The target was large ribosomal subunit protein uL23 from the Microgenomates group.

Target sequence: MNIGDVIIAPVITEKSMKDAGRGRYTFKVANGANKPLIKQAIESKFKVKVLKIMVSLIKGKTERRGIKREEFVKTAWKKATVQLAKDQKIALFDVGGQEEKK

Starting nanobody, numbered sequentially along the chain: QVQLVESGGGVVQAGGSLRLSCAASGSLDDLKIVAWYRQAPGNVRRLVAAIQLAFDLTNYEDSVRGRFTISRDNAENTVSLQMNSLKPEDTAIYYCNVKDAVIRNGKEYQSWGQGTQVTVSS

This is the structural model for those sequences.
Amino acid sequence: MNIGDVIIAPVITEKSMKDAGRGRYTFKVANGANKPLIKQAIESKFKVKVLKIMVSLIKGKTERRGIKREEFVKTAWKKATVQLAKDQKIALFDVGGQEEKK
Amino acid sequence: QVQLVESGGGVVQAGGSLRLSCAASGSLDDLKIVAWYRQAPGNVRRLVAAIQLAFDLTNYEDSVRGRFTISRDNAENTVSLQMNSLKPEDTAIYYCNVKDAVIRNGKEYQSWGQGTQVTVSS
Repeated sequence: MNIGDVIIAPVITEKSMKDAGRGRYTFKVANGANKPLIKQAIESKFKVKVLKIMVSLIKGKTERRGIKREEFVKTAWKKATVQLAKDQKIALFDVGGQEEKK
Repeated sequence: QVQLVESGGGVVQAGGSLRLSCAASGSLDDLKIVAWYRQAPGNVRRLVAAIQLAFDLTNYEDSVRGRFTISRDNAENTVSLQMNSLKPEDTAIYYCNVKDAVIRNGKEYQSWGQGTQVTVSS
């Protein structure tokens, strides 16, 4: 797996925005990526130091199809939450309302 | 150090359109956030739209959502703001801003353009 393909997108929710204020950043990642690869990919992409990483497999929603009411599970996706060093922040989620001073 | 040059400002009737462009002297790599701000007379400079280049993730002020579109052109090393359905309250000096998406040791390096005037007549 190419390291450039590991990080798919930021996860932007009310919870993830609160976590970003606390130095924790959440991304959707390739299903085949493990913790070491995801850590390496984030550190390489953003030039940051990852102190902790948590990875979860998120099950897809169950959908019903046809008159048989069969359940179809949407594709699962992998979520990674990383804690950065305290002196590093990613501004992906905090781009509004700022005034430059200094 | 990135230098920014805005263009595309002018005078337009209400309901009209303008396209602002922000040309960068340095590379606009994926670690940059490019934004348009505006400042009406007697007011503070306020965010209008921003694009995070790593994912082309956009954000808009509520009053412009659906009317303005921010986009990048990698071949031209520019970011543009398409402004449709312009209203007199959109009258302001529009500034291009670039900053790093990663803030290190509390240091925020930003660059601002000189501004371009947009005037929307009734």

All structures and binding effects described here were predicted by computation, and none was measured experimentally.

The first variant carried Ile33Asn in the binder's CDR1, where isoleucine had packed against target Ala91. It ranked better than the starting nanobody and became the best design so far. Asn33 only grazed Ala91, while binder Gln52 gained a hydrogen bond to the backbone of target Leu92 and binder Asn59 lost contact with target Val95. A small polar residue may have suited the exposed target backbone here better than a hydrophobic one.

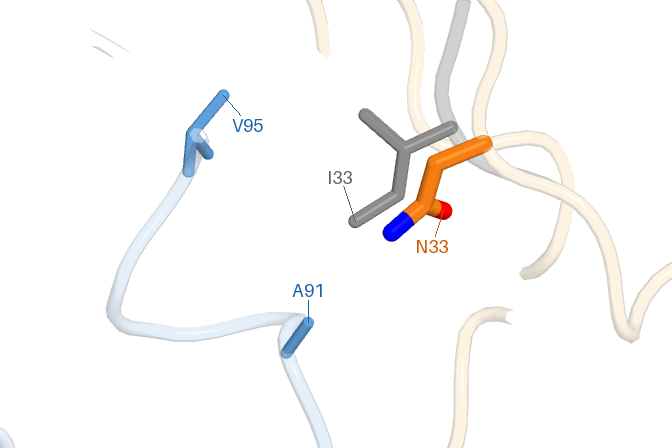
Ile33Asn near target Ala91 and Val95, with the old side chain in gray, the new one in orange and target residues in blue. The close-ups each come from a single predicted structure, whose polar contacts are dashed; the text counts only contacts that most of the models share.

Glu108Arg replaced a CDR3 glutamate that had no stable contact with the target. Binding was predicted to be tighter, and the mutation was kept. Arg108 formed a salt bridge with target Asp94, although the binder lost the new Gln52 hydrogen bond and the packing of Trp112 on target Glu100. Placing a positive charge instead of a negative one near Asp94 probably accounted for the gain.

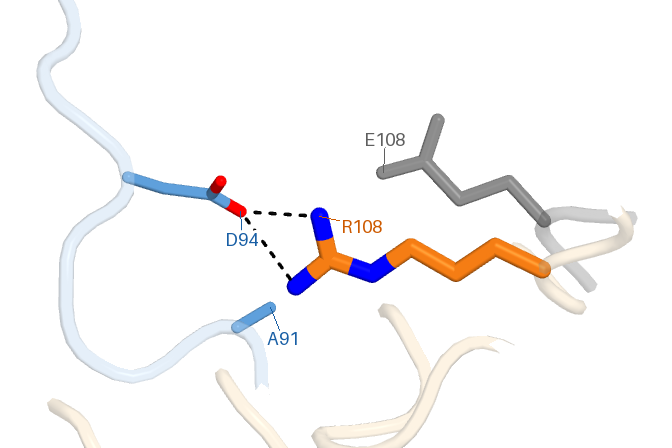
Glu108Arg with target Ala91 and Asp94.

Ala101Leu + Arg108Glu changed a CDR3 alanine that shared a backbone hydrogen bond with target Ala91, and reverted the arginine paired with Asp94. This variant ranked about the same as the best design so far and was not adopted. The salt bridge disappeared, but Leu101 kept the backbone bond and packed against target Phe46, Ile90 and Ala91. Because arginine had outperformed glutamate at position 108, the tie suggested that leucine's hydrophobic packing made up for the reversion.

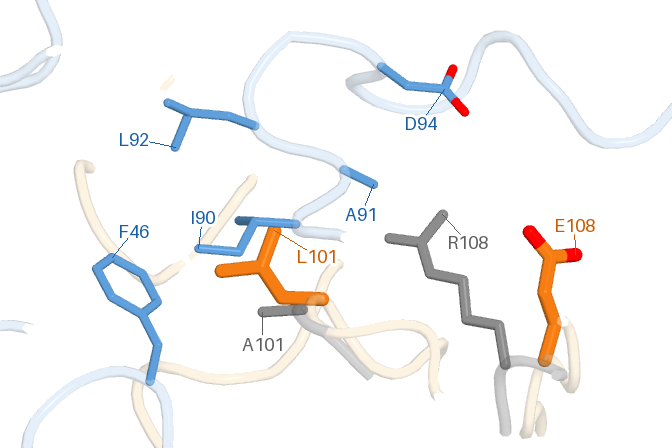
Ala101Leu + Arg108Glu with target Phe46, Ile90, Ala91, Leu92 and Asp94.

Ala101Pro + Arg108Glu altered the same binder residues, which contacted target Ala91 and Asp94, respectively. The variant was predicted to bind worse and was set aside. Pro101 retained the backbone bond without adding leucine's packing, and Glu108 made no lasting contact, although binder Tyr37 and Lys99 now engaged Asp94. Since this variant differed from the previous one only at position 101, leucine was the better fit there, probably because it reached the hydrophobic surface.

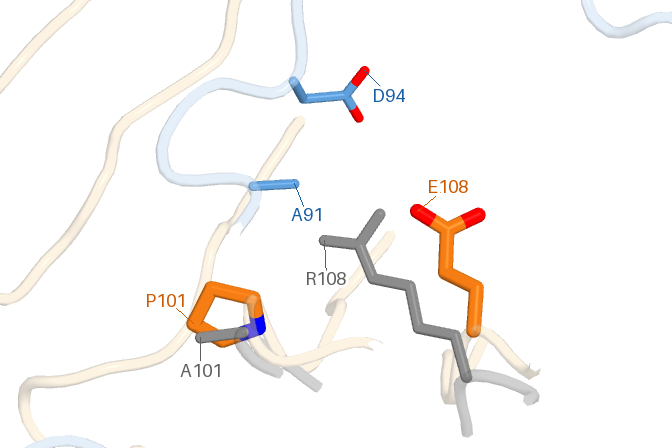
Ala101Pro + Arg108Glu beside target Ala91 and Asp94.

In CDR2, Phe55Asn replaced a ring that lay against target Ile7, Ile8, Ala9, Pro10, Phe27, Lys45 and Phe46. The variant ranked far worse and was dropped. It could not be placed on the target with confidence, so its contacts were unknown. A small polar amide was probably a poor substitute for phenylalanine in this largely hydrophobic pocket.

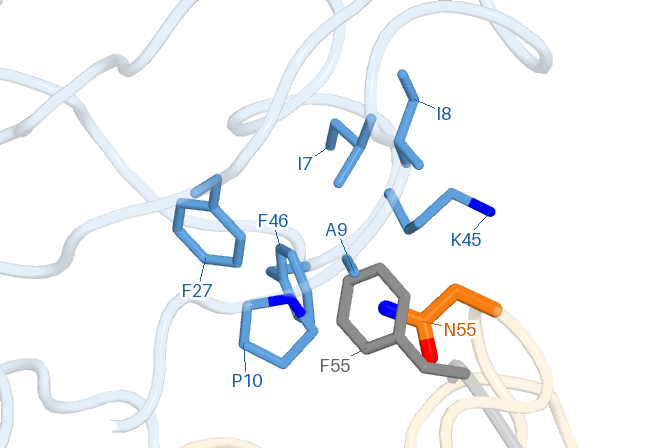
Phe55Asn and target residues Ile7 to Pro10, Phe27, Lys45 and Phe46.

Arg104Tyr changed a CDR3 residue that hydrogen-bonded to the backbone of target Phe46 and Lys47. Predicted binding was essentially unchanged, and arginine was retained. Tyr104 made hydrogen bonds to the same backbone and also packed against target Gln88. The position therefore seemed to need reach and a hydrogen bond donor more than a positive charge.

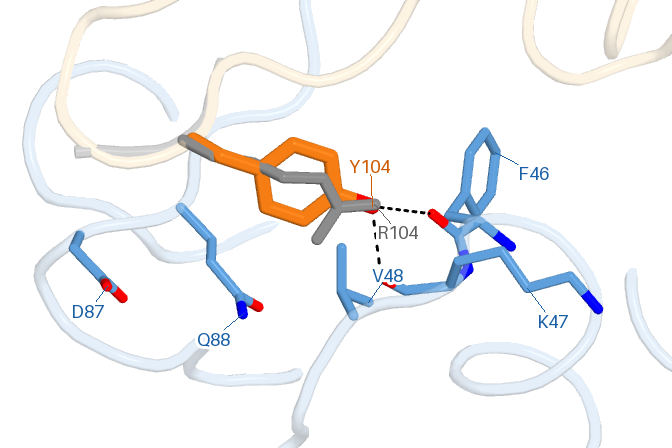
Arg104Tyr with target Phe46, Lys47, Val48, Asp87 and Gln88.

Phe55Trp enlarged the binder's ring in the pocket formed by target Ile7 to Pro10, Phe27, Lys45 and Phe46. This variant was predicted to bind more weakly and was not kept. Trp55 hydrogen-bonded to the Ile8 backbone and reached Leu92, but no longer packed on Ile7 or Ile8, and neighboring binder Ala54 lost contact with target Phe46. The larger ring apparently fitted less well, despite its added hydrogen bond.

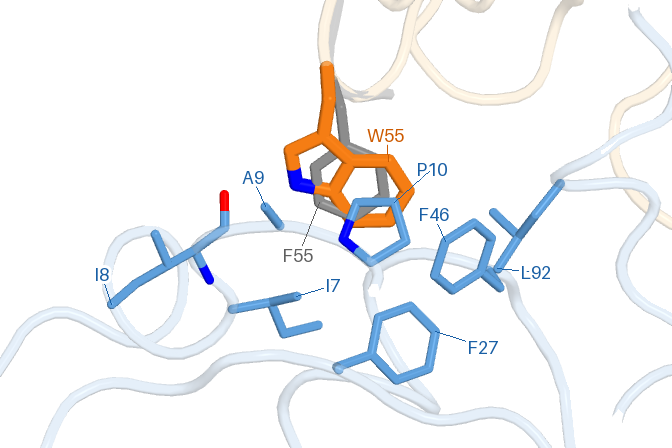
Phe55Trp among target residues Ile7 to Pro10, Phe27, Phe46 and Leu92.

Leu31Phe + Ala54Leu enlarged a CDR1 residue and a CDR2 residue that both rested on target Phe46. The pair ranked far worse than the best design so far and was discarded. Phe31 packed on target Lys47 instead, and Leu54 touched Lys45 and Phe46. Binder Phe55 lost its contact with Lys45, while binder Lys99 gained a salt bridge to target Glu99. Crowding around Phe46 was a plausible cause, but the effects of the two mutations could not be separated.

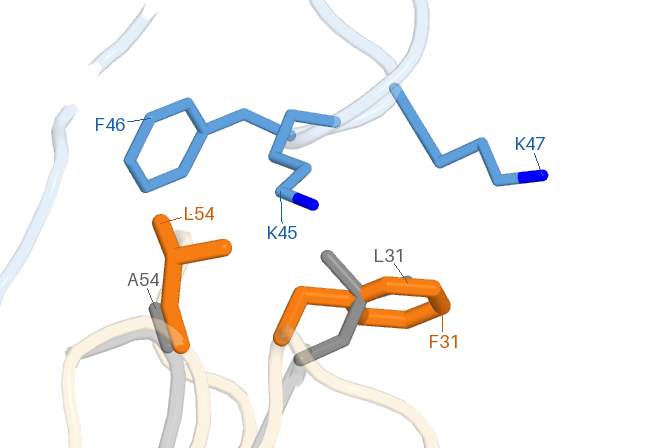
Leu31Phe + Ala54Leu with target Lys45, Phe46 and Lys47.

Ile103Leu exchanged a CDR3 residue whose backbone hydrogen-bonded to that of target Lys89. The ranking stayed about the same, so isoleucine remained. Leu103 preserved the bond, consistent with a contact that depended on the main chain and tolerated a similar side chain.

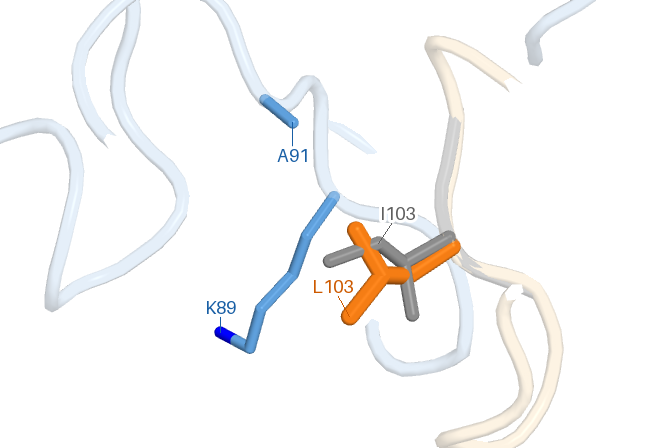
Ile103Leu beside target Lys89 and Ala91.

Asn33Leu replaced the CDR1 asparagine, which in the best design so far hydrogen-bonded to the backbone of target Ala91. Binding was predicted to be much weaker, and the mutation was rejected. Leu33 packed on target Val95, but its side chain could not form the hydrogen bond. The binder also lost the Arg108 salt bridge and the Ala54 contact with target Phe46. Together with the earlier result for isoleucine, this suggested that a bulky hydrophobic residue here disturbed the surrounding interface.

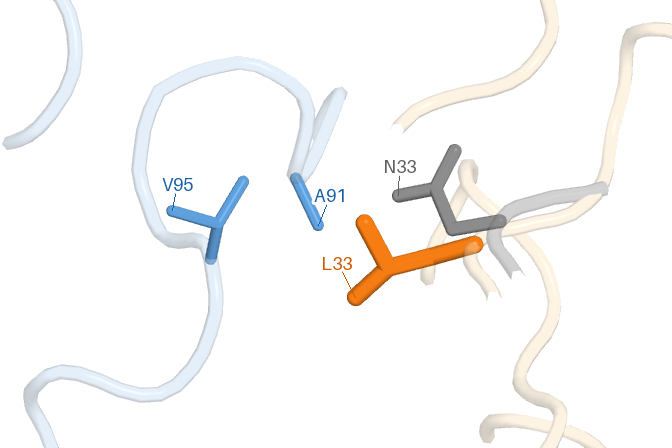
Asn33Leu with target Ala91 and Val95.

Asp30Asn + Arg104Thr changed a CDR1 aspartate that formed a salt bridge with target Lys45 and the CDR3 arginine that bonded to the backbone of target Phe46 and Lys47. The variant ranked worse and was not carried forward. Neutral Asn30 made no persistent contact, and the short Thr104 only brushed target Asp87 and Gln88. Either lost interaction, or both, could have explained the decline.

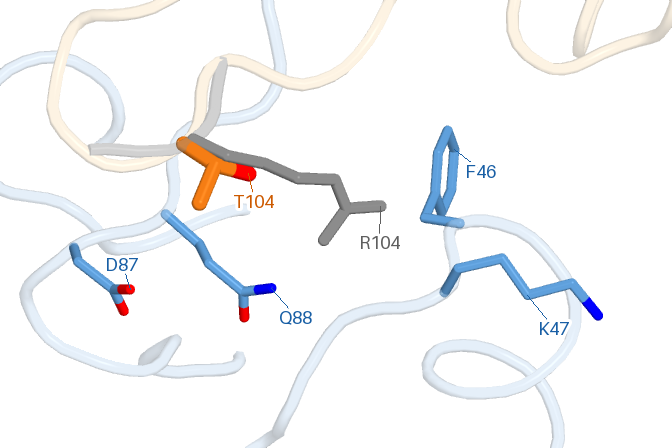
Arg104Thr with target Phe46, Lys47, Asp87 and Gln88.

Asp100Gly + Ala101Leu altered adjacent CDR3 residues: the aspartate had no stable target contact, and the alanine shared a backbone hydrogen bond with target Ala91. This variant was predicted to bind better and became the best design so far. Leu101 again kept that bond and packed on target Phe46, Ile90 and Ala91, while Gly100 made no regular contact. The pose shifted, bringing binder Ala50 and Gln52 against target Val95. Gln52 traded packing on target Leu92 for a hydrogen bond to its backbone, and binder Asn33 and Ala54 lost their respective contacts with Ala91 and Phe46. The earlier leucine variant suggested that its packing contributed, but glycine's role was not isolated.

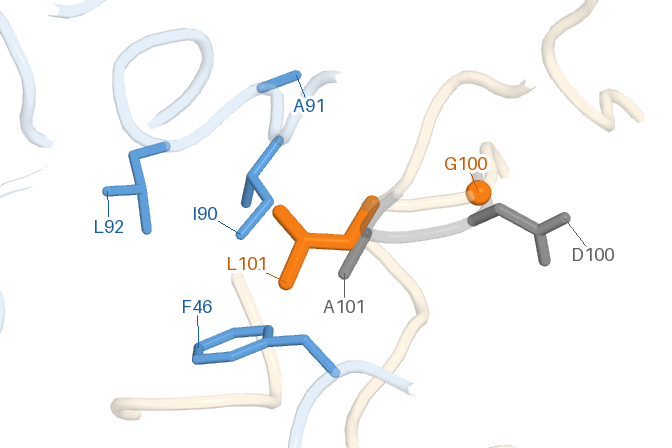
Asp100Gly + Ala101Leu with target Phe46, Ile90, Ala91 and Leu92.

Phe55Glu put a negative charge in place of the CDR2 ring, which still contacted target Ile7 to Pro10, Phe27, Lys45 and Phe46. It ranked far worse than the updated design and was dropped. Glu55 packed only on Pro10, and the binder lost both the Asp30 salt bridge to target Lys45 and the Val102 contact with target Phe46. A carboxylate was probably costly to bury and left the pocket poorly filled.

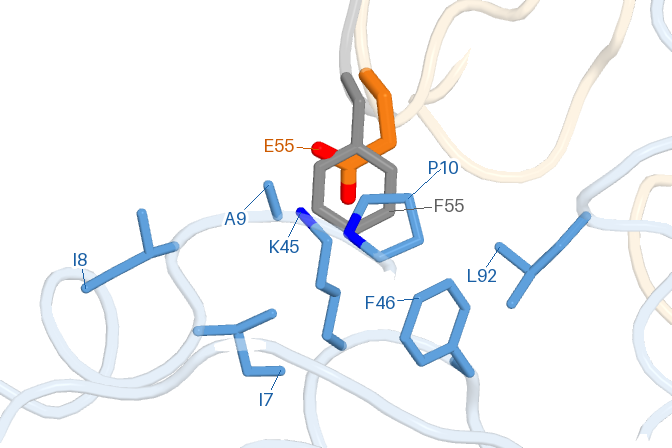
Phe55Glu with target Ile7 to Pro10, Lys45, Phe46 and Leu92.

Leu101Phe + Arg104Asp replaced the CDR3 leucine that packed on target Phe46, Ile90 and Ala91, and the arginine that now bonded to the target backbone at Lys47. The combination was predicted to bind much more weakly and was not adopted. Phe101 kept leucine's contacts and added target Leu92, whereas Asp104 lost the hydrogen bond and scarcely touched target Asp87 and Gln88. Binder Asn33 regained its bond to Ala91, but Phe55 lost contact with target Lys45. A short acidic side chain near Asp87 may have been unfavorable, although strain from the larger Phe101 could not be excluded.

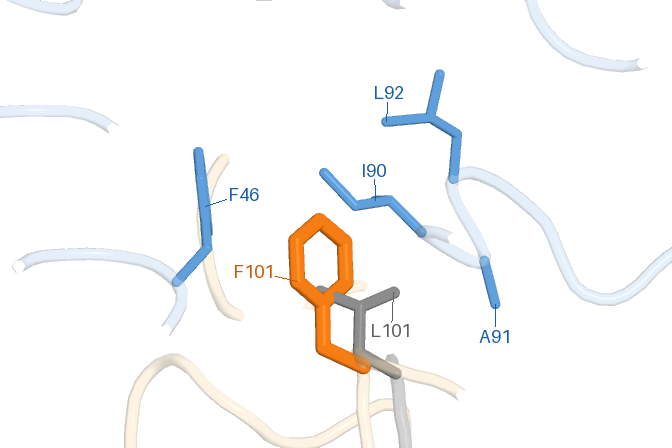
Leu101Phe with target Phe46, Ile90, Ala91 and Leu92.

Arg108Leu removed the binder's charge that paired with target Asp94. The variant ranked worse, and arginine stayed. Leu108 found no lasting partner on the target. As leucine and glutamate both trailed arginine, the benefit at this position seemed to come from the salt bridge, beyond simply removing a negative charge.

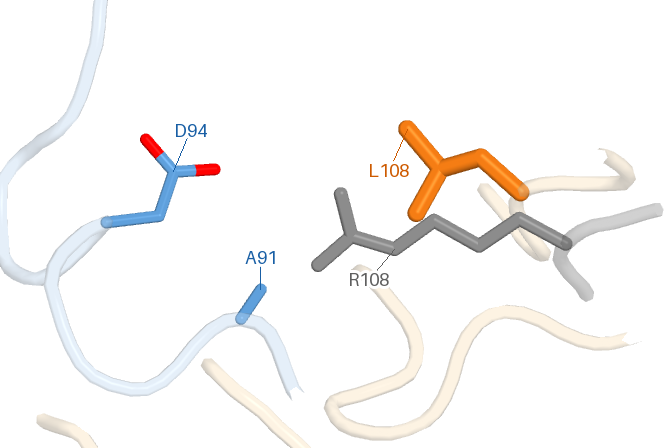
Arg108Leu near target Ala91 and Asp94.

Leu31Tyr + Phe55Leu changed the CDR1 leucine resting on target Phe46 and Lys47, along with the CDR2 ring in the pocket around target Pro10 and Phe27. This variant was predicted to bind far worse and was discarded. No reliable binding arrangement emerged, so new contacts could not be assigned. Leucine may have underfilled the pocket or tyrosine may have crowded Phe46, but neither mutation was tested alone.

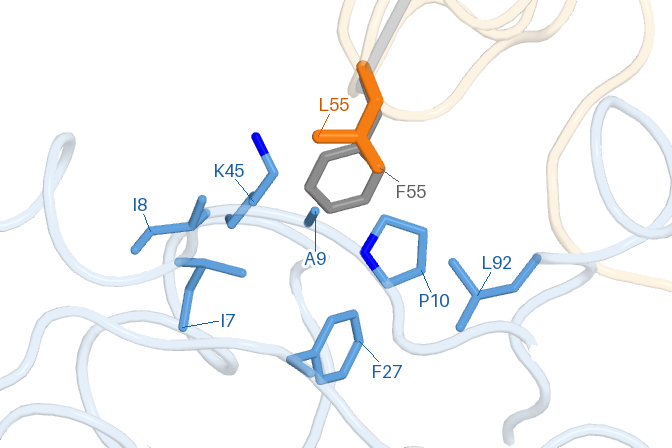
Phe55Leu, overlaid on the earlier design's pose, with target Ile7 to Pro10, Phe27, Lys45 and Leu92.

The best design overall carried Ile33Asn + Asp100Gly + Ala101Leu + Glu108Arg. It ranked far better than the starting nanobody, and its interface was predicted with confidence.

Final sequence: QVQLVESGGGVVQAGGSLRLSCAASGSLDDLKNVAWYRQAPGNVRRLVAAIQLAFDLTNYEDSVRGRFTISRDNAENTVSLQMNSLKPEDTAIYYCNVKGLVIRNGKRYQSWGQGTQVTVSS

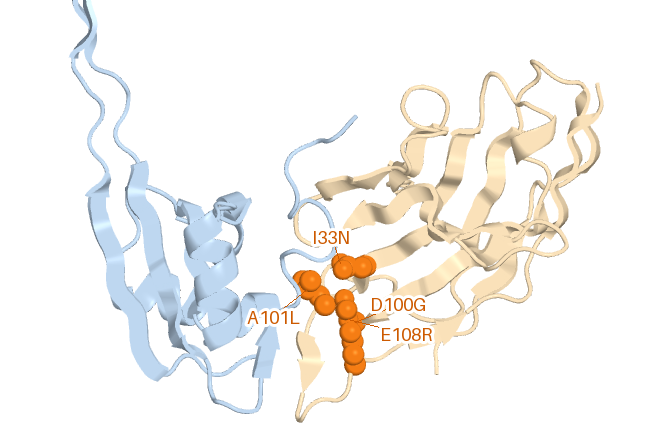
The final complex, with the target in pale blue, the binder in pale orange and side chains that differ from the start as orange spheres.

For this target, the predictions favored a hydrophobic core supported by backbone pairing and complementary charges. Phenylalanine at binder position 55 best suited the pocket formed by target Ile7 to Pro10, Phe27, Lys45 and Phe46. Leucine at 101 covered target Phe46, Ile90 and Ala91, with binder Leu31 and Val102 also resting on Phe46. CDR3 residues 101, 103 and 105 paired through their backbones with target Ala91, Lys89 and Asp87, while binder Ala50, Gln52 and Asn59 covered target Val95.

Among the polar positions, the predictions favored arginine at binder position 108 opposite target Asp94, and a small polar residue at 33, although its hydrogen bond was absent from the final pose. Less direct evidence supported aspartate at 30 opposite target Lys45 and a long hydrogen bond donor, arginine or tyrosine, at 104. They disfavored polar, charged or larger replacements for Phe55, bulky hydrophobic residues at 33, and loss of the positive charge at 108. Added bulk at 31 and 54 and short side chains at 104 also appeared best avoided, though these were tested only in combination with other mutations.